A minibinder against an Acidimicrobiaceae histidine kinase

The binder covers a surface of the target where leucine-rich strands meet a helix and neighbouring loops, forming a hydrophobic patch bordered by charged side chains. The target is a histidine kinase from an Acidimicrobiaceae bacterium, possibly a single domain of it, and the binder is a helical protein of 74 residues. All structures and effects described here are computed, and none has been confirmed by experiment.

Target sequence: MVVPPSPPPEGPASVPDRIDSDDDLRLFAARADAEEAVRRIGQEAWLRLRTEESGHLGGLLVDLAERSDEVTLSLTTGMRRSGRIEALGSDLLALRLTGGELCLLSRGAITAIRLPPGGAALVGDRPVGDAVDRLDLRSALDRLVAEQPAVRVTVDGSPDPVPGTLARLGVDLLMVSCPDGSTVHIPLIAVVEVHLTDN

Starting binder sequence: SKREKVIELLRKLKEKANPKSQPFIKRLIEYIEKNNKKNARKQFLLLIMDIYQNGSEEEKEIVEKADEIFQELK

Structure prediction before any mutation:
Amino acid sequence: MVVPPSPPPEGPASVPDRIDSDDDLRLFAARADAEEAVRRIGQEAWLRLRTEESGHLGGLLVDLAERSDEVTLSLTTGMRRSGRIEALGSDLLALRLTGGELCLLSRGAITAIRLPPGGAALVGDRPVGDAVDRLDLRSALDRLVAEQPAVRVTVDGSPDPVPGTLARLGVDLLMVSCPDGSTVHIPLIAVVEVHLTDN
Amino acid sequence: SKREKVIELLRKLKEKANPKSQPFIKRLIEYIEKNNKKNARKQFLLLIMDIYQNGSEEEKEIVEKADEIFQELK
């Protein structure tokens, strides 16, 4: 798809020195209307391009959470997750998967955000705000741990999730009790995704 | 009771919250009324994240107080 590149020129079309008939006047007016329409289209395209160049990741995420558009996120592990962003934290986001389950994703693990075709353009220039910095991944998990939720935890550098129960949190560790009776200790900084698999 | 106090605070929050937050609060109250603790904790987390992102200081105070009491429930 090609958008006209040129900004519109300033100023109106010239008026002919002679307008000899009603047909000449109508032709001149139609030409002036057409030139104004072209100028306006060019101006709108130029302004859109400038607005899109103001975008940043934090503002994009705020826009996506507000609009609740379905998105597909690519992660550092090569995995893709599709759903709607329901909430944001300082270092995480909550993604409601298409099937209805909830994932907590590290913001740093996102390598790409794919928007659906035909959706309205998003600028991503929204202010992020101070409150985003209050809730981090550890704090989010701490609010869940009392119910011992079933999880699948994905870590950076490994395609294989760790399935089990979110058993405990340490200062900078997440602890998963696995079905085989073992416990896996995962540094929080390594977490890509905590997928909550119970209903 | 603590459960009733949490619901009272959440209804007060609902009166003040932006339209975007209303479904989160409604679902949370429903989960608490049905004693669905697992989904209540997940929904509470989503509400807290939303209020920290989008809410006023008054809303943050209310949700933090409600969360504190909720975490003390059995």

The binder's third helix lies across the patch, with its second and fourth helices touching the edges. Each mutant is built on and compared with the template, meaning the best design so far. Mutations always refer to the binder, and residues numbered above 74 always belong to the target.

Mutant 1. With L45R and M49Q, predicted binding drops sharply. In the template, both positions lie on the third helix: Leu45 rests against target Leu104, Ala140 and Leu144, and Met49 against Ala87, Leu88, Leu92 and Leu135. The mutant has no reliable pose. Burying charged or polar groups among these hydrocarbon side chains is probably costly, although the two effects cannot be separated.

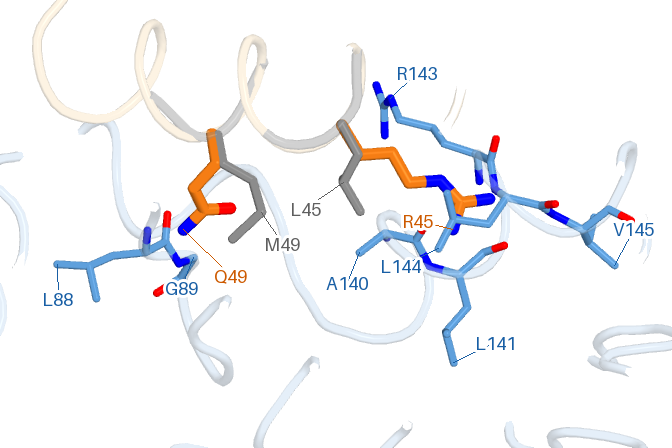
M49Q and L45R are laid onto the template's pose near target Leu88, Ala140 and Leu144, with old side chains gray, new ones orange and target residues blue. In every panel, a dashed line is a polar contact in that particular model; the text counts only contacts that most of the models share.

Mutant 2. The next combination is R41K, L45Y and L46D, which greatly harms predicted binding. The binder's Arg41 originally lies against target Leu144 and Glu147, and its Leu46 against Glu86 and Leu102. No dependable placement emerges for the new side chains. Tyrosine may be too bulky for position 45, while aspartate at 46 would put a negative charge between a leucine and another acid.

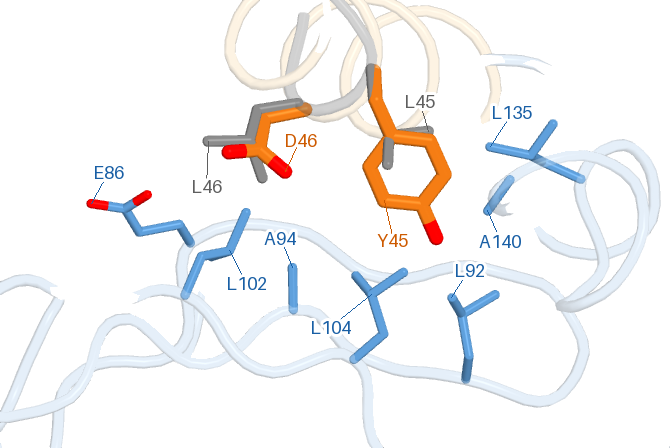
L45Y and L46D are laid onto the template's pose near target Glu86, Leu102, Leu104 and Ala140.

Mutant 3. When F24I and Q43H enter the binder, computed affinity falls. Phe24, on the second helix, leans on target Glu86, and Gln43, on the third, grazes Arg96. Neither replacement keeps a persistent contact. Binder Ile48 and Tyr52 pick up contacts, but Lys42 loses its hydrogen bond to the target's Asp198 backbone, and Met49 leaves Leu135. The shorter isoleucine may lack the aromatic ring's reach.

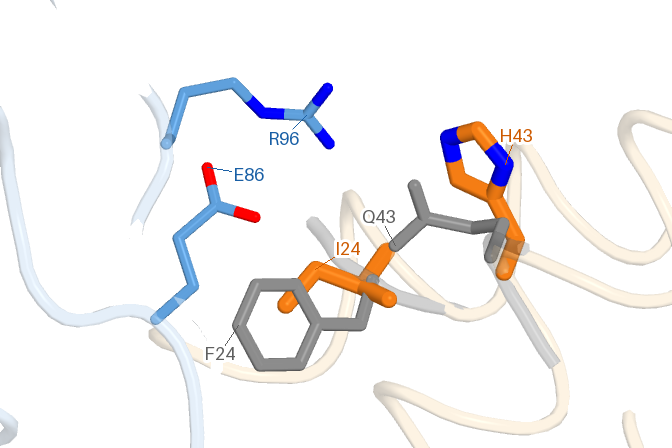
F24I and Q43H are shown with target Glu86 and Arg96.

Mutant 4. Relative to the template, M49E with Q71M strongly weakens the modelled association, and the complex cannot be placed with confidence. Gln71, on the fourth helix, only brushes target Arg143 in the template, whereas Met49 sits among hydrophobic residues. The likelier cause is therefore Glu49, whose carboxylate would shed water without an obvious positive partner.

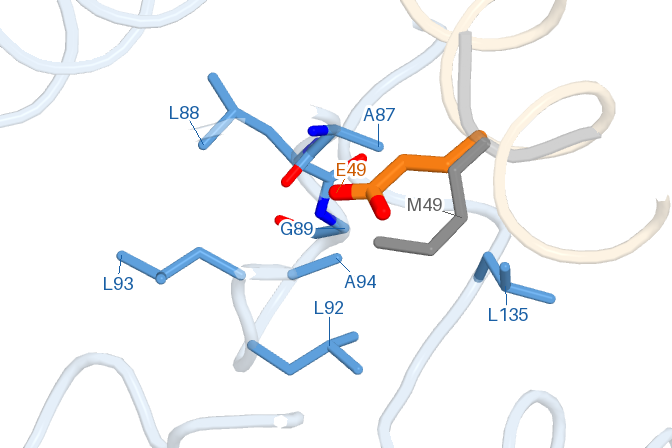
M49E is laid onto the template's pose among target Ala87, Leu88, Leu92 and Leu135.

Mutant 5. The R41M and L46D variant loses much of its predicted affinity and has no trustworthy pose. Methionine removes the positive charge beside target Glu147, and aspartate again replaces the leucine facing Glu86 and Leu102. The shared L46D suggests that an acid is unwelcome here, but both mutants carrying it also alter Arg41.

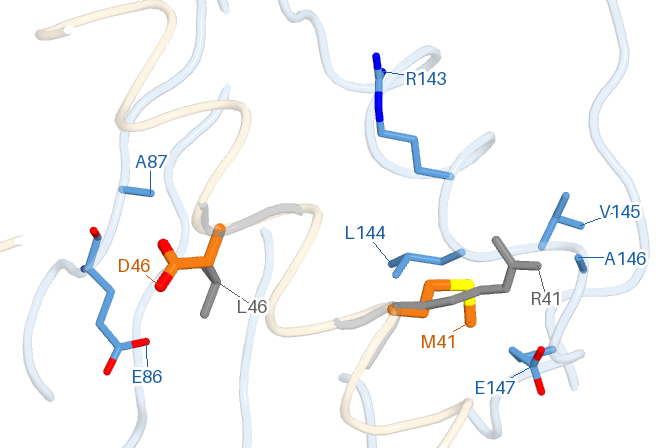
R41M and L46D are laid onto the template's pose near target Glu86, Leu144 and Glu147.

Mutant 6. With L46A and Y52Q, predicted binding stays about level, and the template is retained. Ala46 only skims target Glu86 and Leu102. On the third helix, Tyr52 lies against the target's Arg134 and Leu135; Gln52 instead meets Asp133 and Leu135 and hydrogen-bonds to the latter's backbone. Elsewhere, binder Lys37 gains a salt bridge to Glu147 while Lys38 loses one to Asp198. Position 46 apparently does not need leucine's full bulk, though new polar contacts may be compensating.

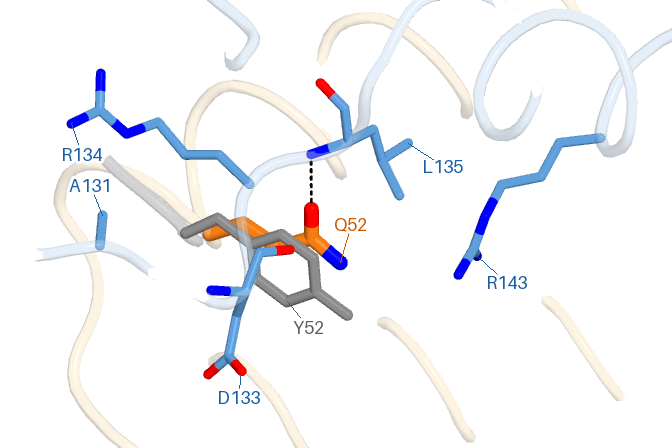
Y52Q is shown with target Asp133, Arg134 and Leu135.

Mutant 7. F24K, R41H and M49L come next, and together they hurt modelled binding. Lys24 scarcely reaches target Glu86 despite its complementary charge. His41 still touches Glu147 and hydrogen-bonds to the Arg143 backbone, but gives up Leu144. Leu49 keeps Ala87 and Leu135 while losing Leu88 and Leu92, which suggests that a branched side chain reaches less far than methionine. Binder Leu45 also loses Leu104, so the loosening extends beyond the mutated sites.

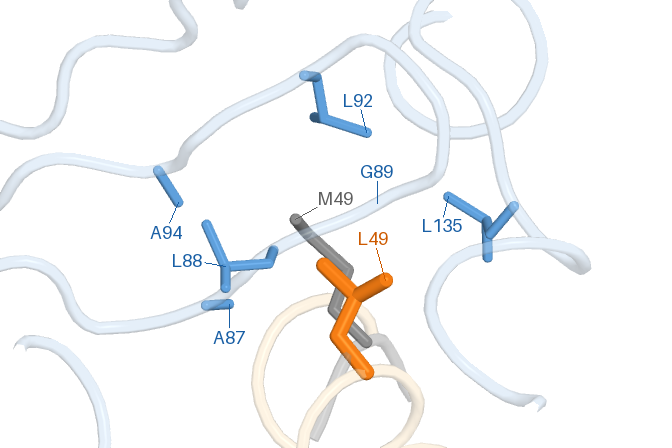
M49L is shown with target Ala87, Leu88, Leu92 and Leu135.

Mutant 8. Introducing L45F and Q53I lowers expected affinity steeply, leaving no credible pose. Gln53, late in the third helix, originally touches target Val132. Phenylalanine keeps position 45 hydrophobic, but its rigid ring may not fit between target Leu104, Ala140 and Leu144. A contribution from Ile53 cannot be excluded.

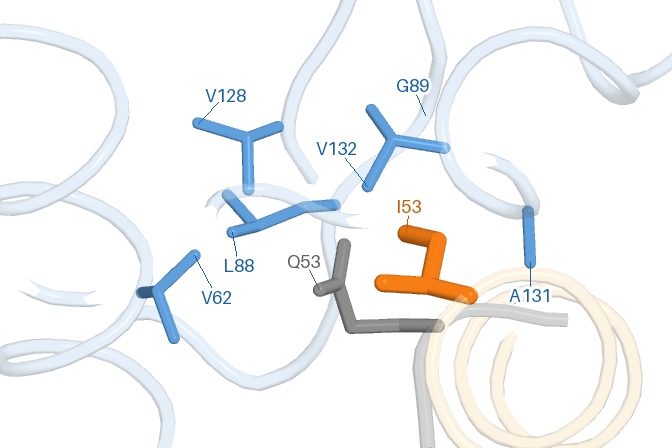
Q53I is laid onto the template's pose near target Val128, Ala131 and Val132.

Mutant 9. Compared with the template, R41L and K42I weaken the predicted association. Leu41 retains target Glu147 but not Leu144. Ile42 touches Leu196 as Lys42 does, but lacks its hydrogen bond to the Asp198 backbone. Binder Leu45 and Leu46 lose Leu104 and Glu86, respectively. This acidic border seems better served by long side chains with polar tips than by added hydrophobicity.

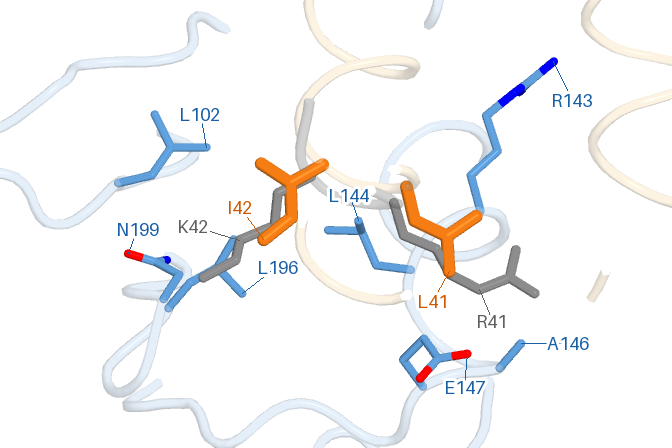
K42I and R41L are shown with target Leu144, Glu147 and Leu196.

Mutant 10. The variant carrying L45F, I48Y and E57L suffers a large loss of computed affinity, and its pose is uncertain. In the template, Ile48 rests on target Arg143, and Glu57, on the fourth helix, just reaches Arg134. Two aromatic rings one helical turn apart may crowd the target's helix. This second poor result with Phe45 adds to the suspicion that the site is tight.

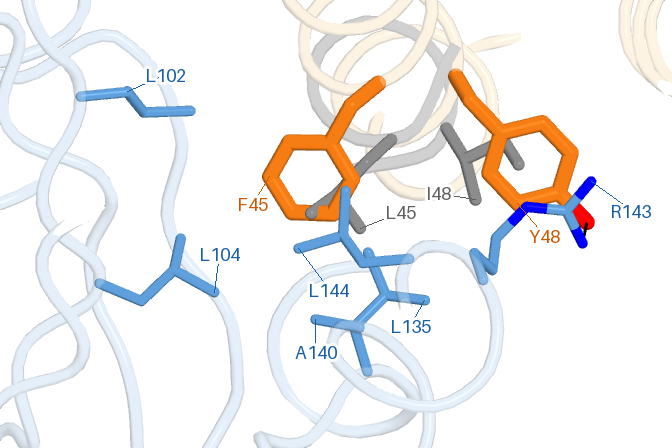
L45F and I48Y are shown with target Leu104, Ala140, Arg143 and Leu144.

Mutant 11. With K14H and K42Q, modelled binding is essentially unchanged, and neither mutation is kept. Position 14, on the first helix, makes no lasting target contact with either residue. Gln42 preserves the packing against target Leu196 and hydrogen-bonds to Asn199 in place of the Asp198 backbone. A positive charge thus appears dispensable at 42.

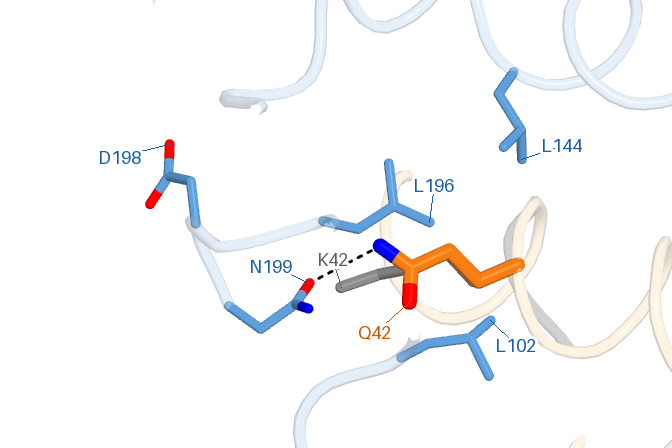
K42Q is shown with target Leu196, Asp198 and Asn199.

Mutant 12. Here K42Q is combined with N39K and D67E, which helps predicted binding. Gln42 again rests on target Leu196, now without a hydrogen bond. On the third helix, position 39 trades a faint contact with Asn199 for one with Asp198. On the fourth, Glu67 keeps Asp67's salt bridge to Arg143 and adds packing against it, plausibly through its extra methylene. Binder Lys20 gains a hydrogen bond to the Glu86 backbone, and Ile48 shifts from Arg143 to Leu135. Since K42Q appears neutral in mutant 11, the gain more likely involves the other two mutations. All three pass into the new template.

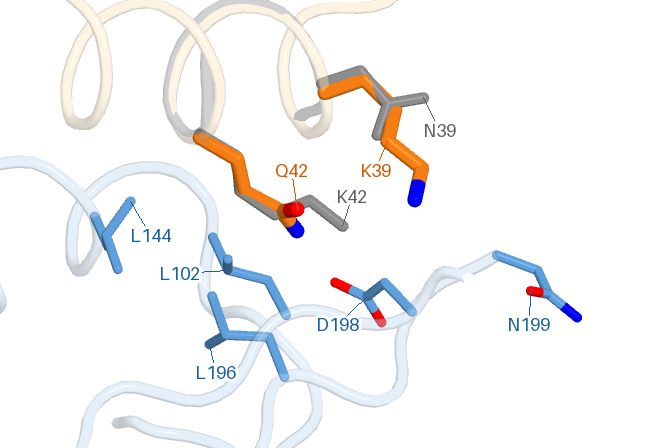
K42Q and N39K are shown with target Leu196, Asp198 and Asn199.

Mutant 13. When R27E and L45H are introduced, predicted affinity falls heavily. Arg27, on the second helix, has no stable contact in this template; Glu27 hydrogen-bonds to target Ser68 but sits near the like-charged Glu86. His45 leaves Leu104 and Ala140 and hydrogen-bonds to Arg143 and Glu147. The whole binder shifts, and its Lys20 and Lys37 lose contacts. The new hydrogen bonds apparently do not repay the lost hydrophobic packing, and the template stands.

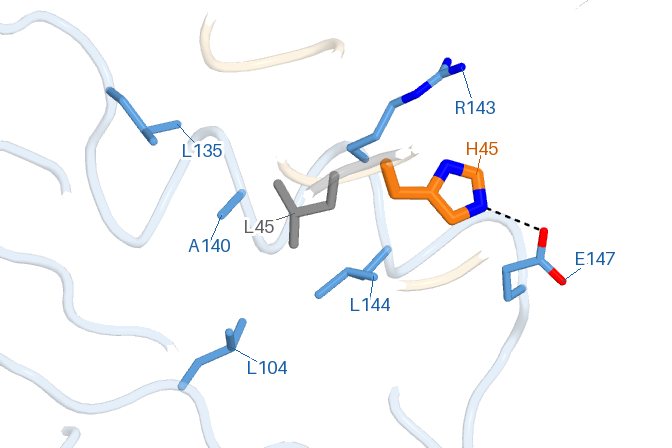
L45H is shown with target Leu104, Ala140, Arg143, Leu144 and Glu147.

Mutant 14. Against the same template, Q42G with L45M greatly weakens the computed association, and no convincing pose remains. Glycine removes the side chain that covers target Leu196 and may destabilize the third helix. Methionine is hydrophobic and close to leucine in size, but may fill the space beside Leu104 and Leu144 less snugly. Either change could account for the loss.

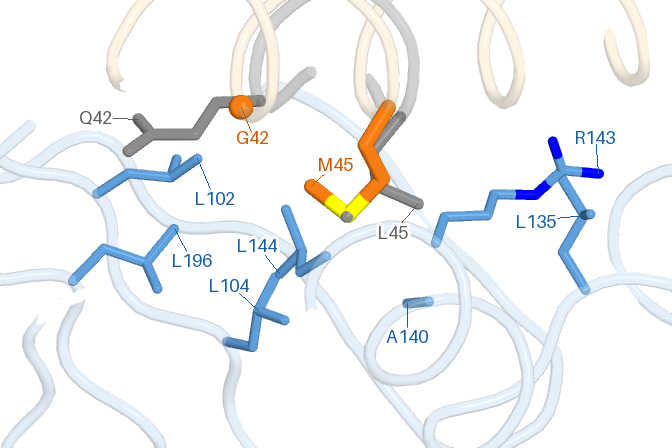
L45M and Q42G are shown with target Leu104, Leu144 and Leu196.

Mutant 15. The K37R and L46V variant gains predicted affinity. Early in the third helix, Arg37 keeps Lys37's packing on target Glu147 and adds a salt bridge, while binder Arg41 gives up its own bridge to Glu147 and hydrogen-bonds to the Arg143 backbone. Val46 retains Leu102 but withdraws from Glu86, consistent with the earlier tolerance of alanine. Binder Lys39 gains Asn199, and Ile48 loses Leu135. Neither mutation can be credited alone, and both are kept.

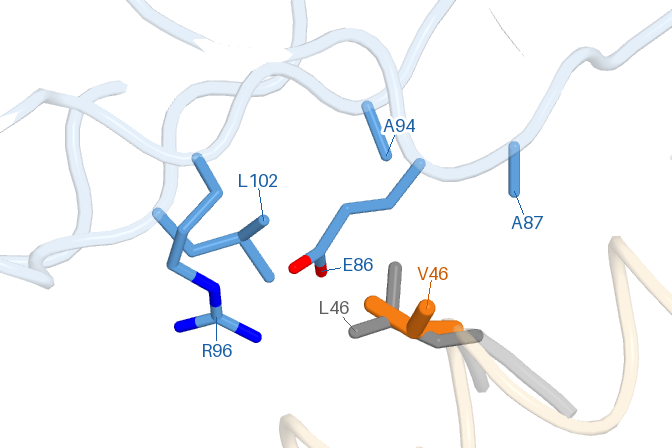
L46V is shown with target Glu86, Ala87 and Leu102.

Mutant 15 is the best design overall. It carries K37R, N39K, K42Q, L46V and D67E, has a confidently modelled interface, and is predicted to bind far better than the starting binder.

Final binder sequence: SKREKVIELLRKLKEKANPKSQPFIKRLIEYIEKNNRKKARQQFLVLIMDIYQNGSEEEKEIVEKAEEIFQELK

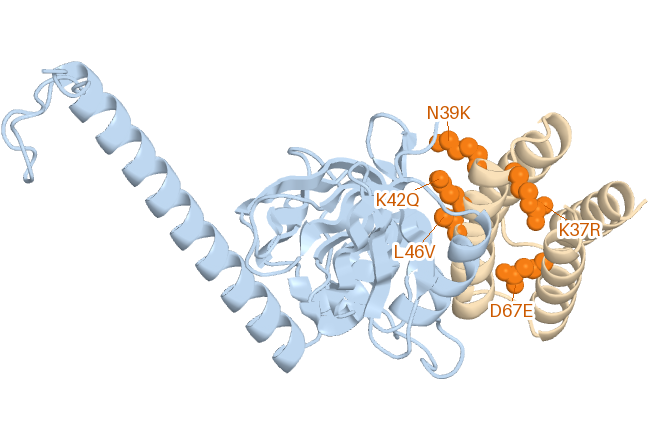
The final complex is shown with the target pale blue, the binder pale orange and side chains that differ from the start as orange spheres.

The predictions favor a third helix with a closely fitted hydrophobic centre: Leu45 against target Leu104, Ala140 and Leu144, a long flexible Met49 reaching Leu88 and Leu92, and a modest nonpolar residue such as Val46 on Leu102. Around that centre, they favor binder Arg37, Lys38 and Arg41 facing the target's Glu147 and Asp198, glutamine or lysine at 42 over Leu196, Glu67 paired with Arg143, and Phe24 beside Glu86. They disfavor charged, polar or aromatic residues at 45, polar or acidic ones at 49, aspartate at 46, and glycine or isoleucine at 42. Every mutant that replaces Leu45, Met49, Arg41 or Phe24 is predicted to bind less well, even with conservative substitutions, although each also carries other mutations, so these preferences remain inferences.